The target is the crossover junction endodeoxyribonuclease RusA from Pseudomonas sp. RIT 411.

Target sequence: MTEILLPWPPSNNTYYRRVGAKTLISEKGRQYTRVVTQLCVVAKLARRDGRLQVVITACPPDRRQRDLDNMLKGLLDALTHGGAWIDDSQIDDLRIVRGPVTAGGTVSIQIEEISA

Starting binder: SKERLKELKELFIEGYKAFKRLYKKNKDKFSEEDLGRATYINILKRRFKSRGLSASEKYRLFNHLVTILSELAESFELDESDKKILEKLKRFQ

Co-folded model of the target and the binder:
């Protein structure tokens, strides 16, 4: 099992922006992705080519009400760019759970290959 | 055990403080990868201090700290007391 901790991601609405009919990654989304890429290197994540189970524990910065998945698409895109896996289509089992409030917010990403 | 978990918490704090001393002395010389290591240690500390962690989660965070601090210590010499702290952390693992 491989684990990486990341800073609290921007919400999907902040990670992306609309320009006309197009949806693009925002500057905040690019900044977050650069950090994720840096931390994937530090954590020495090895890209695997198999099927993956991914468990995300979302530890919010405060007790404000938030949908659990408000940041999920942007987070997965950042992890893909950062090299946590080759392609997110490898993920057969994806679980996101709400964790305890943590100062500044964090997410924990646990990655495991699924046995055939 | 409760005693081992108490020792784990004390050692994590000692390790974080050793990192802070190393960072303060050397930050102007940090590469981009060293800055990433510093960022990661601060994420570990924030998570470690939060409530509701399982014992296994605390051990995993501790192991991450020891690994990353050891990597920084390869590039930037710790003072003598902090070298002893790092050795104590490694023995605890």
């Amino acid at each position: 099992m491989t684990e990486i901790l990341l800073p609290w991601p921007p919400s999907n609405n902040t990670y992306y922006r609309r320009v006309g009919a197009k949806t693009l990654i925002s500057e905040k989304g690019r900044q977050y992705t650069r950090v994720v890429t840096q931390l994937c290197v530090v954590a020495k994540l090895a890209r695997r080519d198999g099927r993956l189970q991914v468990v995300i524990t979302a530890c919010p910065p405060d007790r404000r009400q938030r949908d659990l998945d408000n940041m999920l698409k942007g987070l997965l895109d950042a992890l893909t760019h950062g090299g946590a896996w080759i392609d997110d289509s490898q993920i057969d089992d994806l679980r996101i759970v709400r964790g305890p409030v943590t100062a500044g917010g964090t997410v924990s990403i646990q990655i495991e290959e699924i046995s055939a | 055990s409760k005693e081992r978990l108490k020792e784990l918490k004390e050692l994590f704090i000692e390790g974080y403080k050793a990192f802070k001393r190393l960072y303060k002395k050397n930050k102007d010389k940090f590469s981009e990868e060293d800055l990433g290591r510093a960022t990661y240690i601060n994420i570990l500390k924030r998570r470690f201090k939060s409530r509701g962690l399982s014992a296994s989660e605390k051990y995993r965070l501790f192991n991450h700290l020891v690994t990353i601090l050891s990597e920084l210590a390869e590039s930037f010499e710790l003072d003598e007391s902090d070298k002893k702290i790092l050795e104590k952390l490694k023995r605890f693992q």

All structures and effects on binding here are computed predictions, not measurements.

## Variant 1

What do I43L, E57R and H64Q do to the starting binder?

Result: They are expected to help, and this variant becomes the incumbent. Binder Glu57 had no steady partner, whereas Arg57 forms a salt bridge with target Glu3 and a hydrogen bond to Gln110, a plausible source of the gain. Binder Leu43 keeps isoleucine's contacts with target Leu5, Leu6 and Pro7, while binder Gln64 loses histidine's hydrogen bond to Glu3.

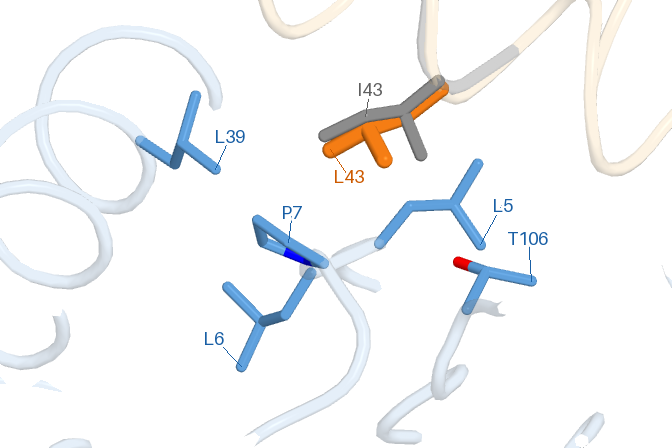
I43L near target Leu5, Leu6 and Pro7, with the old side chain gray, the new orange and the target blue. The close-ups each come from a single predicted structure, whose polar contacts are dashed; the description keeps to bonds found in a majority of the models.

## Variant 2

How does the incumbent take K20R, K58A and E71D?

Result: These edits are expected to hurt badly. The binder sits differently, and its position 71 loses the salt bridge to target Lys44. Neither other position has steady target contact, so the cause is unclear.

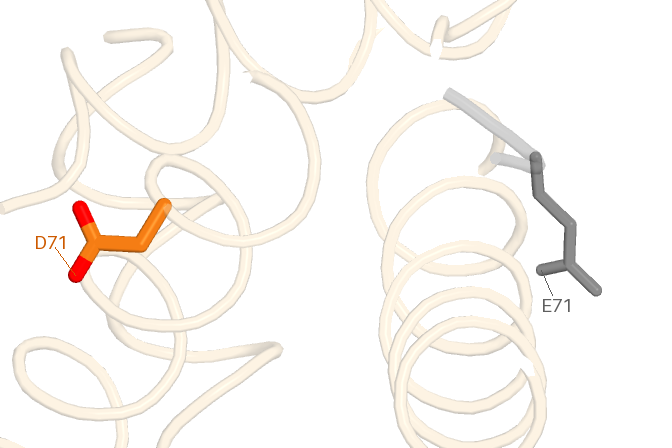
E71D, with the old binder laid onto the new pose.

## Variant 3

What if E71D comes with D79E instead?

Result: Little change is expected, and the incumbent stays. The binder's shorter Asp71 still pairs with target Lys44, and its loop residue 79 has no steady partner. E71D alone therefore probably does not explain variant 2.

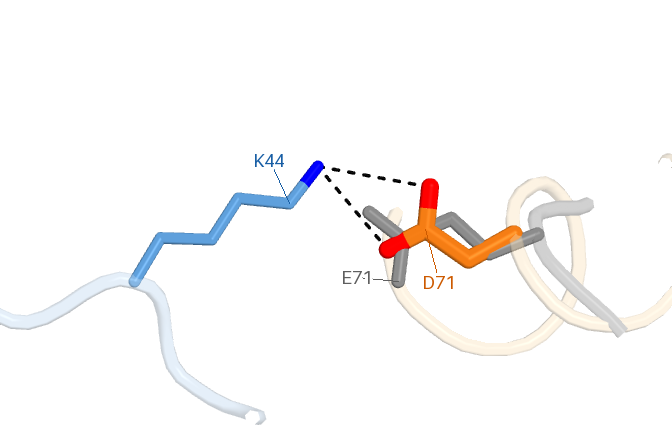
E71D beside target Lys44.

## Variant 4

What follows from L35A, T39V and R60K?

Result: The set is expected to hurt greatly, and the binder cannot be placed reliably. In the incumbent, Leu35 grazes target Gln38, Thr39 rests on target Leu39, and Arg60 pairs with target Glu3. Disturbing any of these could contribute.

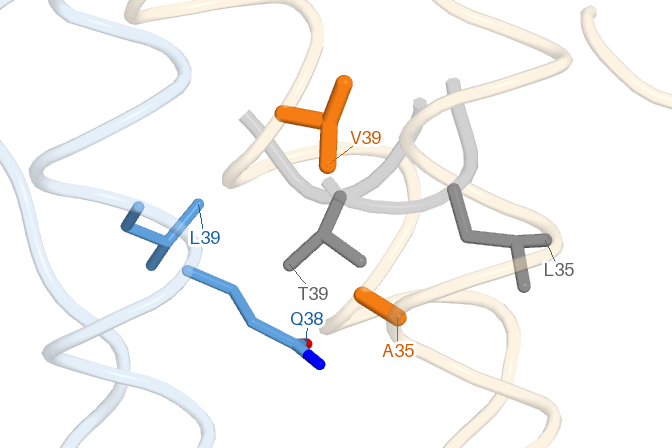
T39V and L35A near target Gln38 and Leu39.

## Variant 5

How do Y40M, R47H and R57L fare?

Result: Together they are expected to hurt. Binder Met40 still touches the target helix at Leu39 and Val42, but loses tyrosine's contacts with Ile4 and Leu5, including a hydrogen bond to the Leu5 backbone. Binder Leu57 gives up target Glu3 and Gln110. A new hydrogen bond from binder His47 to target Thr106 apparently cannot compensate.

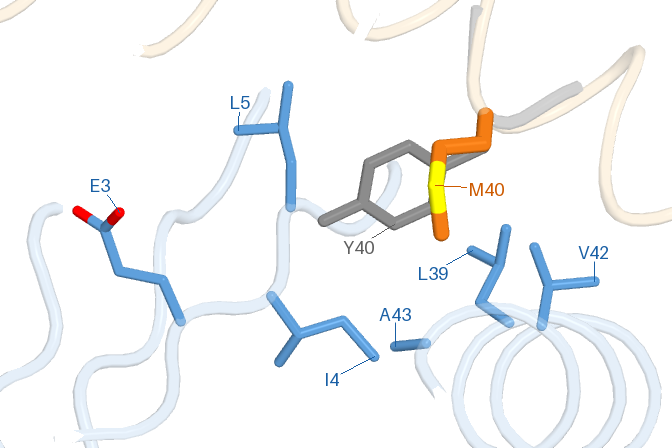
Y40M among target Ile4, Leu5, Leu39 and Val42.

## Variant 6

What about Y40W with R60H?

Result: This pair is also expected to hurt. Binder Trp40 retains most of tyrosine's hydrophobic contacts but loses target Leu5 and its backbone hydrogen bond. Binder His60 offers target Glu3 a hydrogen bond in place of a salt bridge. Either loss may matter.

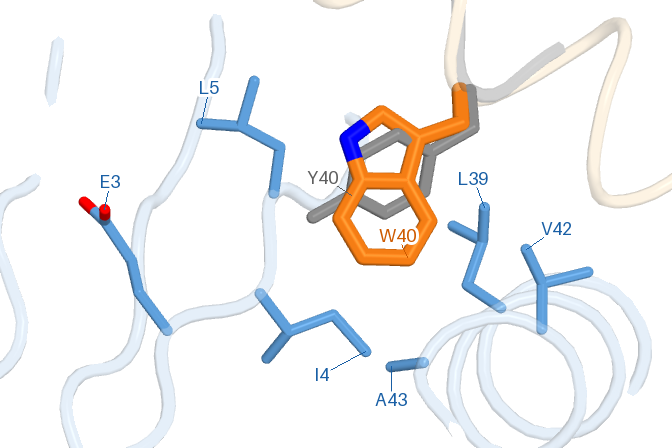
Y40W among target Ile4, Leu5, Leu39 and Val42.

## Variant 7

What happens with K20R and R51G?

Result: The edits are expected to help, and both enter the new incumbent. Binder position 20 has no steady target contact, and loop position 51 only brushes target Pro100 before and after. Nearby, however, binder Arg47 and Ser50 settle against Pro100, and Ser50 also meets target Thr102. Glycine's flexibility may let the end of helix 2 fit more closely.

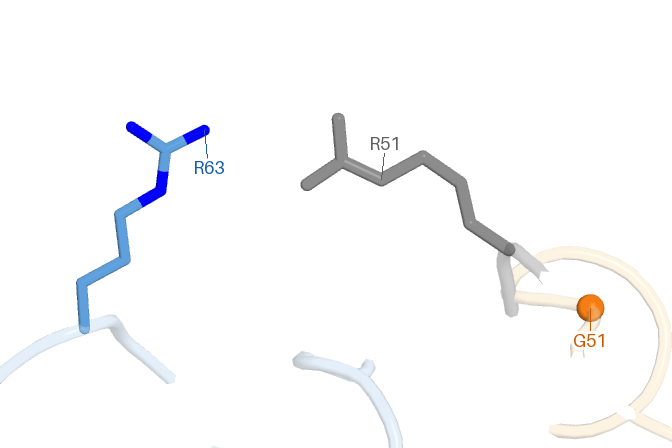
R51G with target Arg63.

## Variant 8

Where do G36M, E71D and I85V lead?

Result: They are expected to hurt severely, leaving no dependable binding arrangement. Binder Gly36 lies close to target Gln38, Leu39 and Val42, so methionine may not fit. Binder Ile85 had no steady target contact and E71D was tolerated in variant 3, making G36M the main suspect.

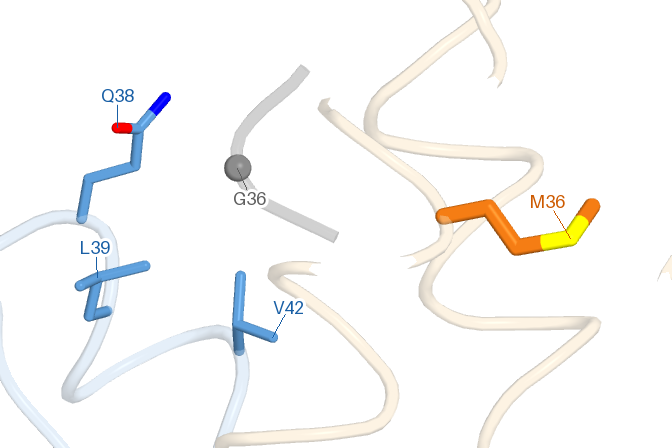
G36M laid onto the earlier pose, near target Gln38, Leu39 and Val42.

## Variant 9

How do G51R and R57H compare with the incumbent?

Result: Expect them to hurt. Binder His57 hydrogen-bonds to target Glu3 but lacks arginine's salt bridge and its reach to Ser108 and Gln110. With the loop glycine gone, binder Arg47 also leaves target Pro100 and Thr106. Both edits may contribute.

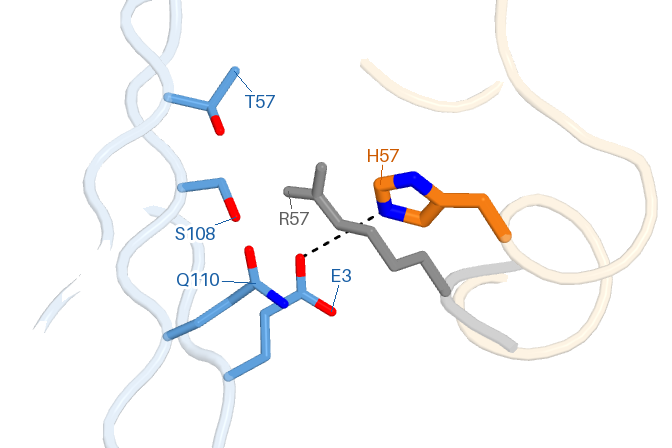
R57H near target Glu3, Ser108 and Gln110.

## Variant 10

What is the effect of R37V, R46E and S50N?

Result: This combination is expected to hurt a great deal. Binder Asn50 loses serine's close fit against target Pro100 and Thr102, along with the Thr102 hydrogen bond, perhaps because it is larger. Binder Val37 still meets target Val42, and binder position 46, now reversed in charge, remains marginal.

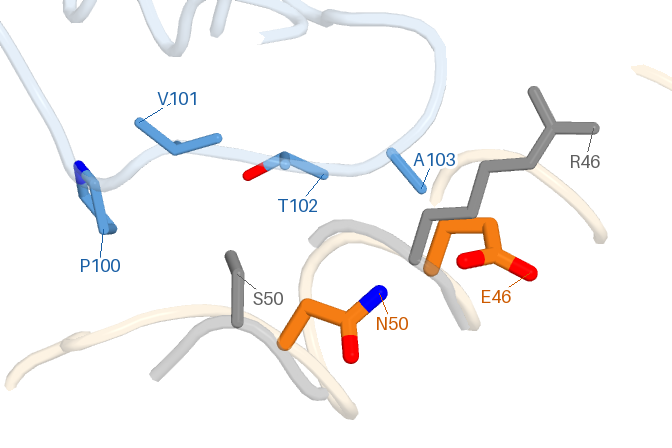
S50N and R46E beside target Pro100, Val101, Thr102 and Ala103.

## Variant 11

What comes of E32G and R47Q?

Result: The two are expected to hurt. Binder Gly32 keeps the hydrogen bond to target Gln38, which needs only its backbone. Binder Gln47 touches target Leu5 and hydrogen-bonds to Thr106 but no longer reaches Cys59 or Pro100, and binder Ser50 loses its bond to target Thr102. Arginine's length seems useful here.

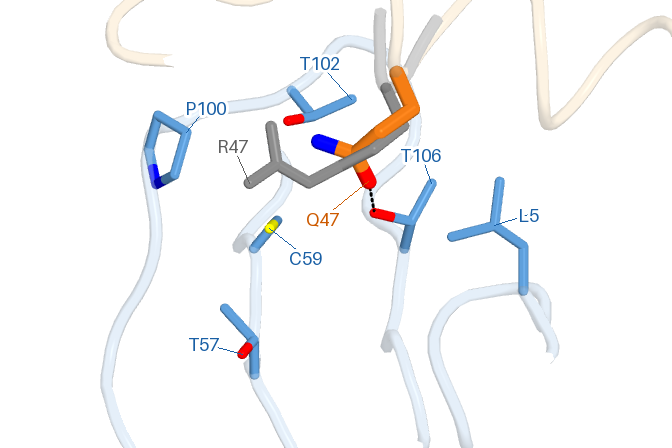
R47Q among target Leu5, Cys59, Pro100 and Thr106.

## Variant 12

How does the binder respond to R37I and L61V?

Result: These edits are expected to hurt sharply. Binder Ile37 still lies against target Val42, but the binder's shorter Val61 no longer reaches target Leu5. Binder Tyr40 also loses target Ile4 and its hydrogen bond to Leu5, suggesting a loosened interface center.

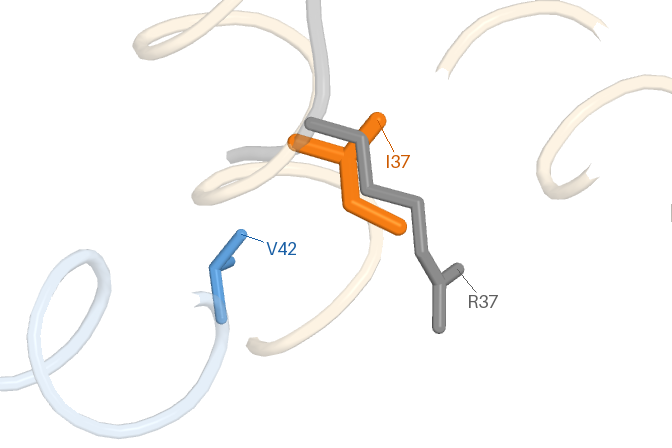
R37I beside target Val42.

## Variant 13

What do L43I, S50A and G51K bring?

Result: They are expected to hurt considerably. Binder Ile43 trades target Pro7 for Thr106, and binder Ala50 loses target Pro100 and has no hydroxyl to bond with Thr102. Binder Lys51 may stiffen the loop. Isoleucine did reach Pro7 in the starting design, so its fit probably depends on its neighbors.

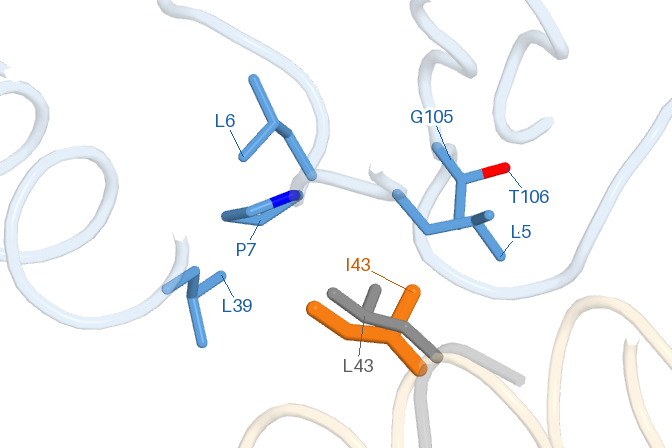
L43I near target Leu5, Leu6, Pro7 and Thr106.

## Variant 14

What if E33Y, R37W and L61Y add aromatic rings?

Result: The trio is expected to hurt badly, and no trustworthy placement emerges. In the incumbent, Glu33 skims target Val42, Arg37 leans on it, and Leu61 touches target Leu5. Bulky rings may crowd these sites.

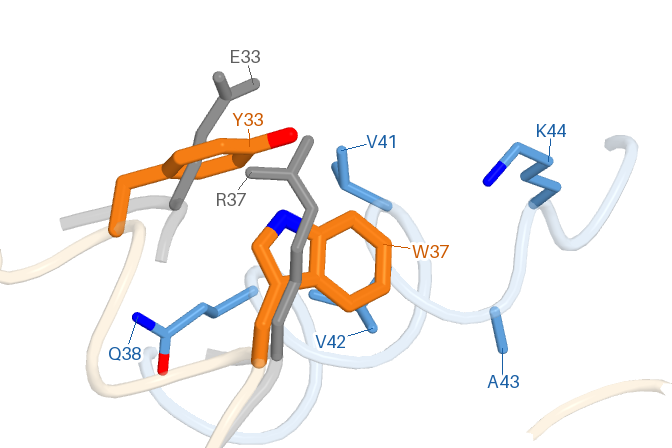
E33Y and R37W laid onto the earlier pose, near target Gln38, Val41 and Val42.

## Variant 15

How do L43F, R57Q and R60I play out?

Result: Expect them to hurt greatly, with the binder's position left uncertain. Both binder arginines that pair with target Glu3 are gone, and phenylalanine may be too large against target Leu5, Leu6 and Pro7. These effects cannot be separated.

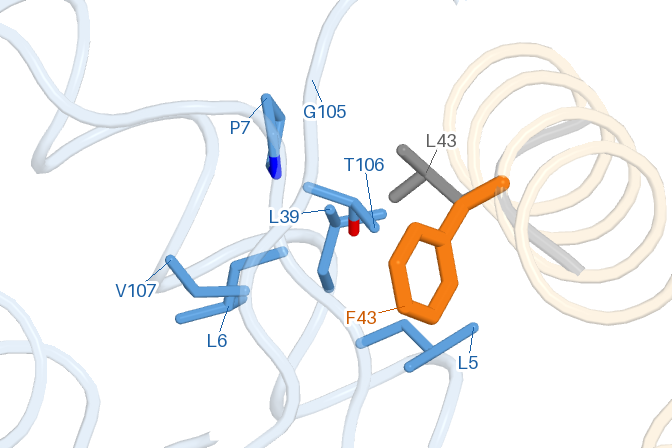
L43F laid onto the earlier pose, near target Leu5, Leu6 and Pro7.

## Variant 16

What happens with G36R, R37E and Y40F?

Result: The edits are expected to hurt severely, and the complex has no reliable geometry. Binder Arg36 may crowd the target helix, while binder Glu37 reverses the charge beside target Val42. Binder Phe40 lacks the hydroxyl that presumably bonds to the backbone of target Leu5.

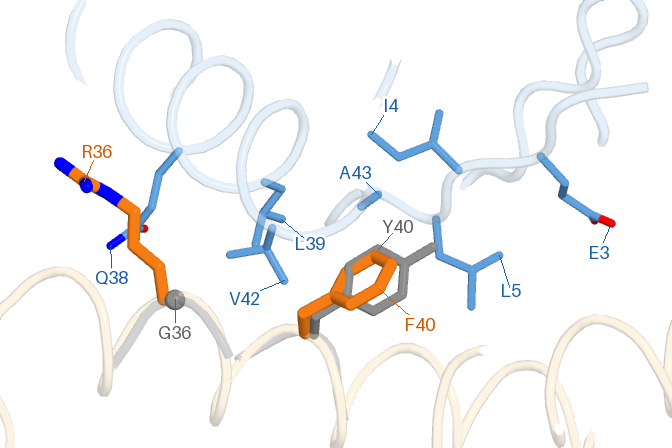
Y40F and G36R laid onto the earlier pose, near target Leu5, Gln38, Leu39 and Val42.

## The overall best

Variant 7 carries K20R, I43L, R51G, E57R and H64Q, and is predicted to bind far better than the starting design.

Final binder: SKERLKELKELFIEGYKAFRRLYKKNKDKFSEEDLGRATYINLLKRRFKSGGLSASRKYRLFNQLVTILSELAESFELDESDKKILEKLKRFQ

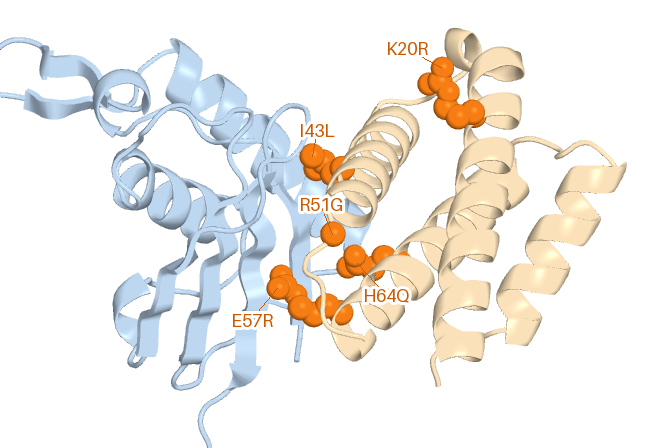
The whole final complex, with the target pale blue, the binder pale orange and side chains that differ from the start as orange spheres.

## What this target wants

The predictions favor a hydrophobic center around target Leu5, covered by binder Tyr40, Leu43, Leu44 and Leu61. Tyrosine appears especially suitable because it spans the target's strand and helix while hydrogen-bonding to the strand's backbone.

Around that center, they favor arginines at binder positions 57 and 60 for target Glu3 and Gln110, and an acidic residue at 71 for target Lys44. Toward the target loop holding Pro100 and Thr102, the preferred binder has a long Arg47, a small, hydrogen-bonding Ser50 and a flexible Gly51.

They disfavor adding bulk at binder position 36, crowding the interface with more aromatic rings, shortening Leu61, and replacing Tyr40 or the arginines that meet target Glu3. Every variant combines edits, so these preferences for individual positions remain inferences.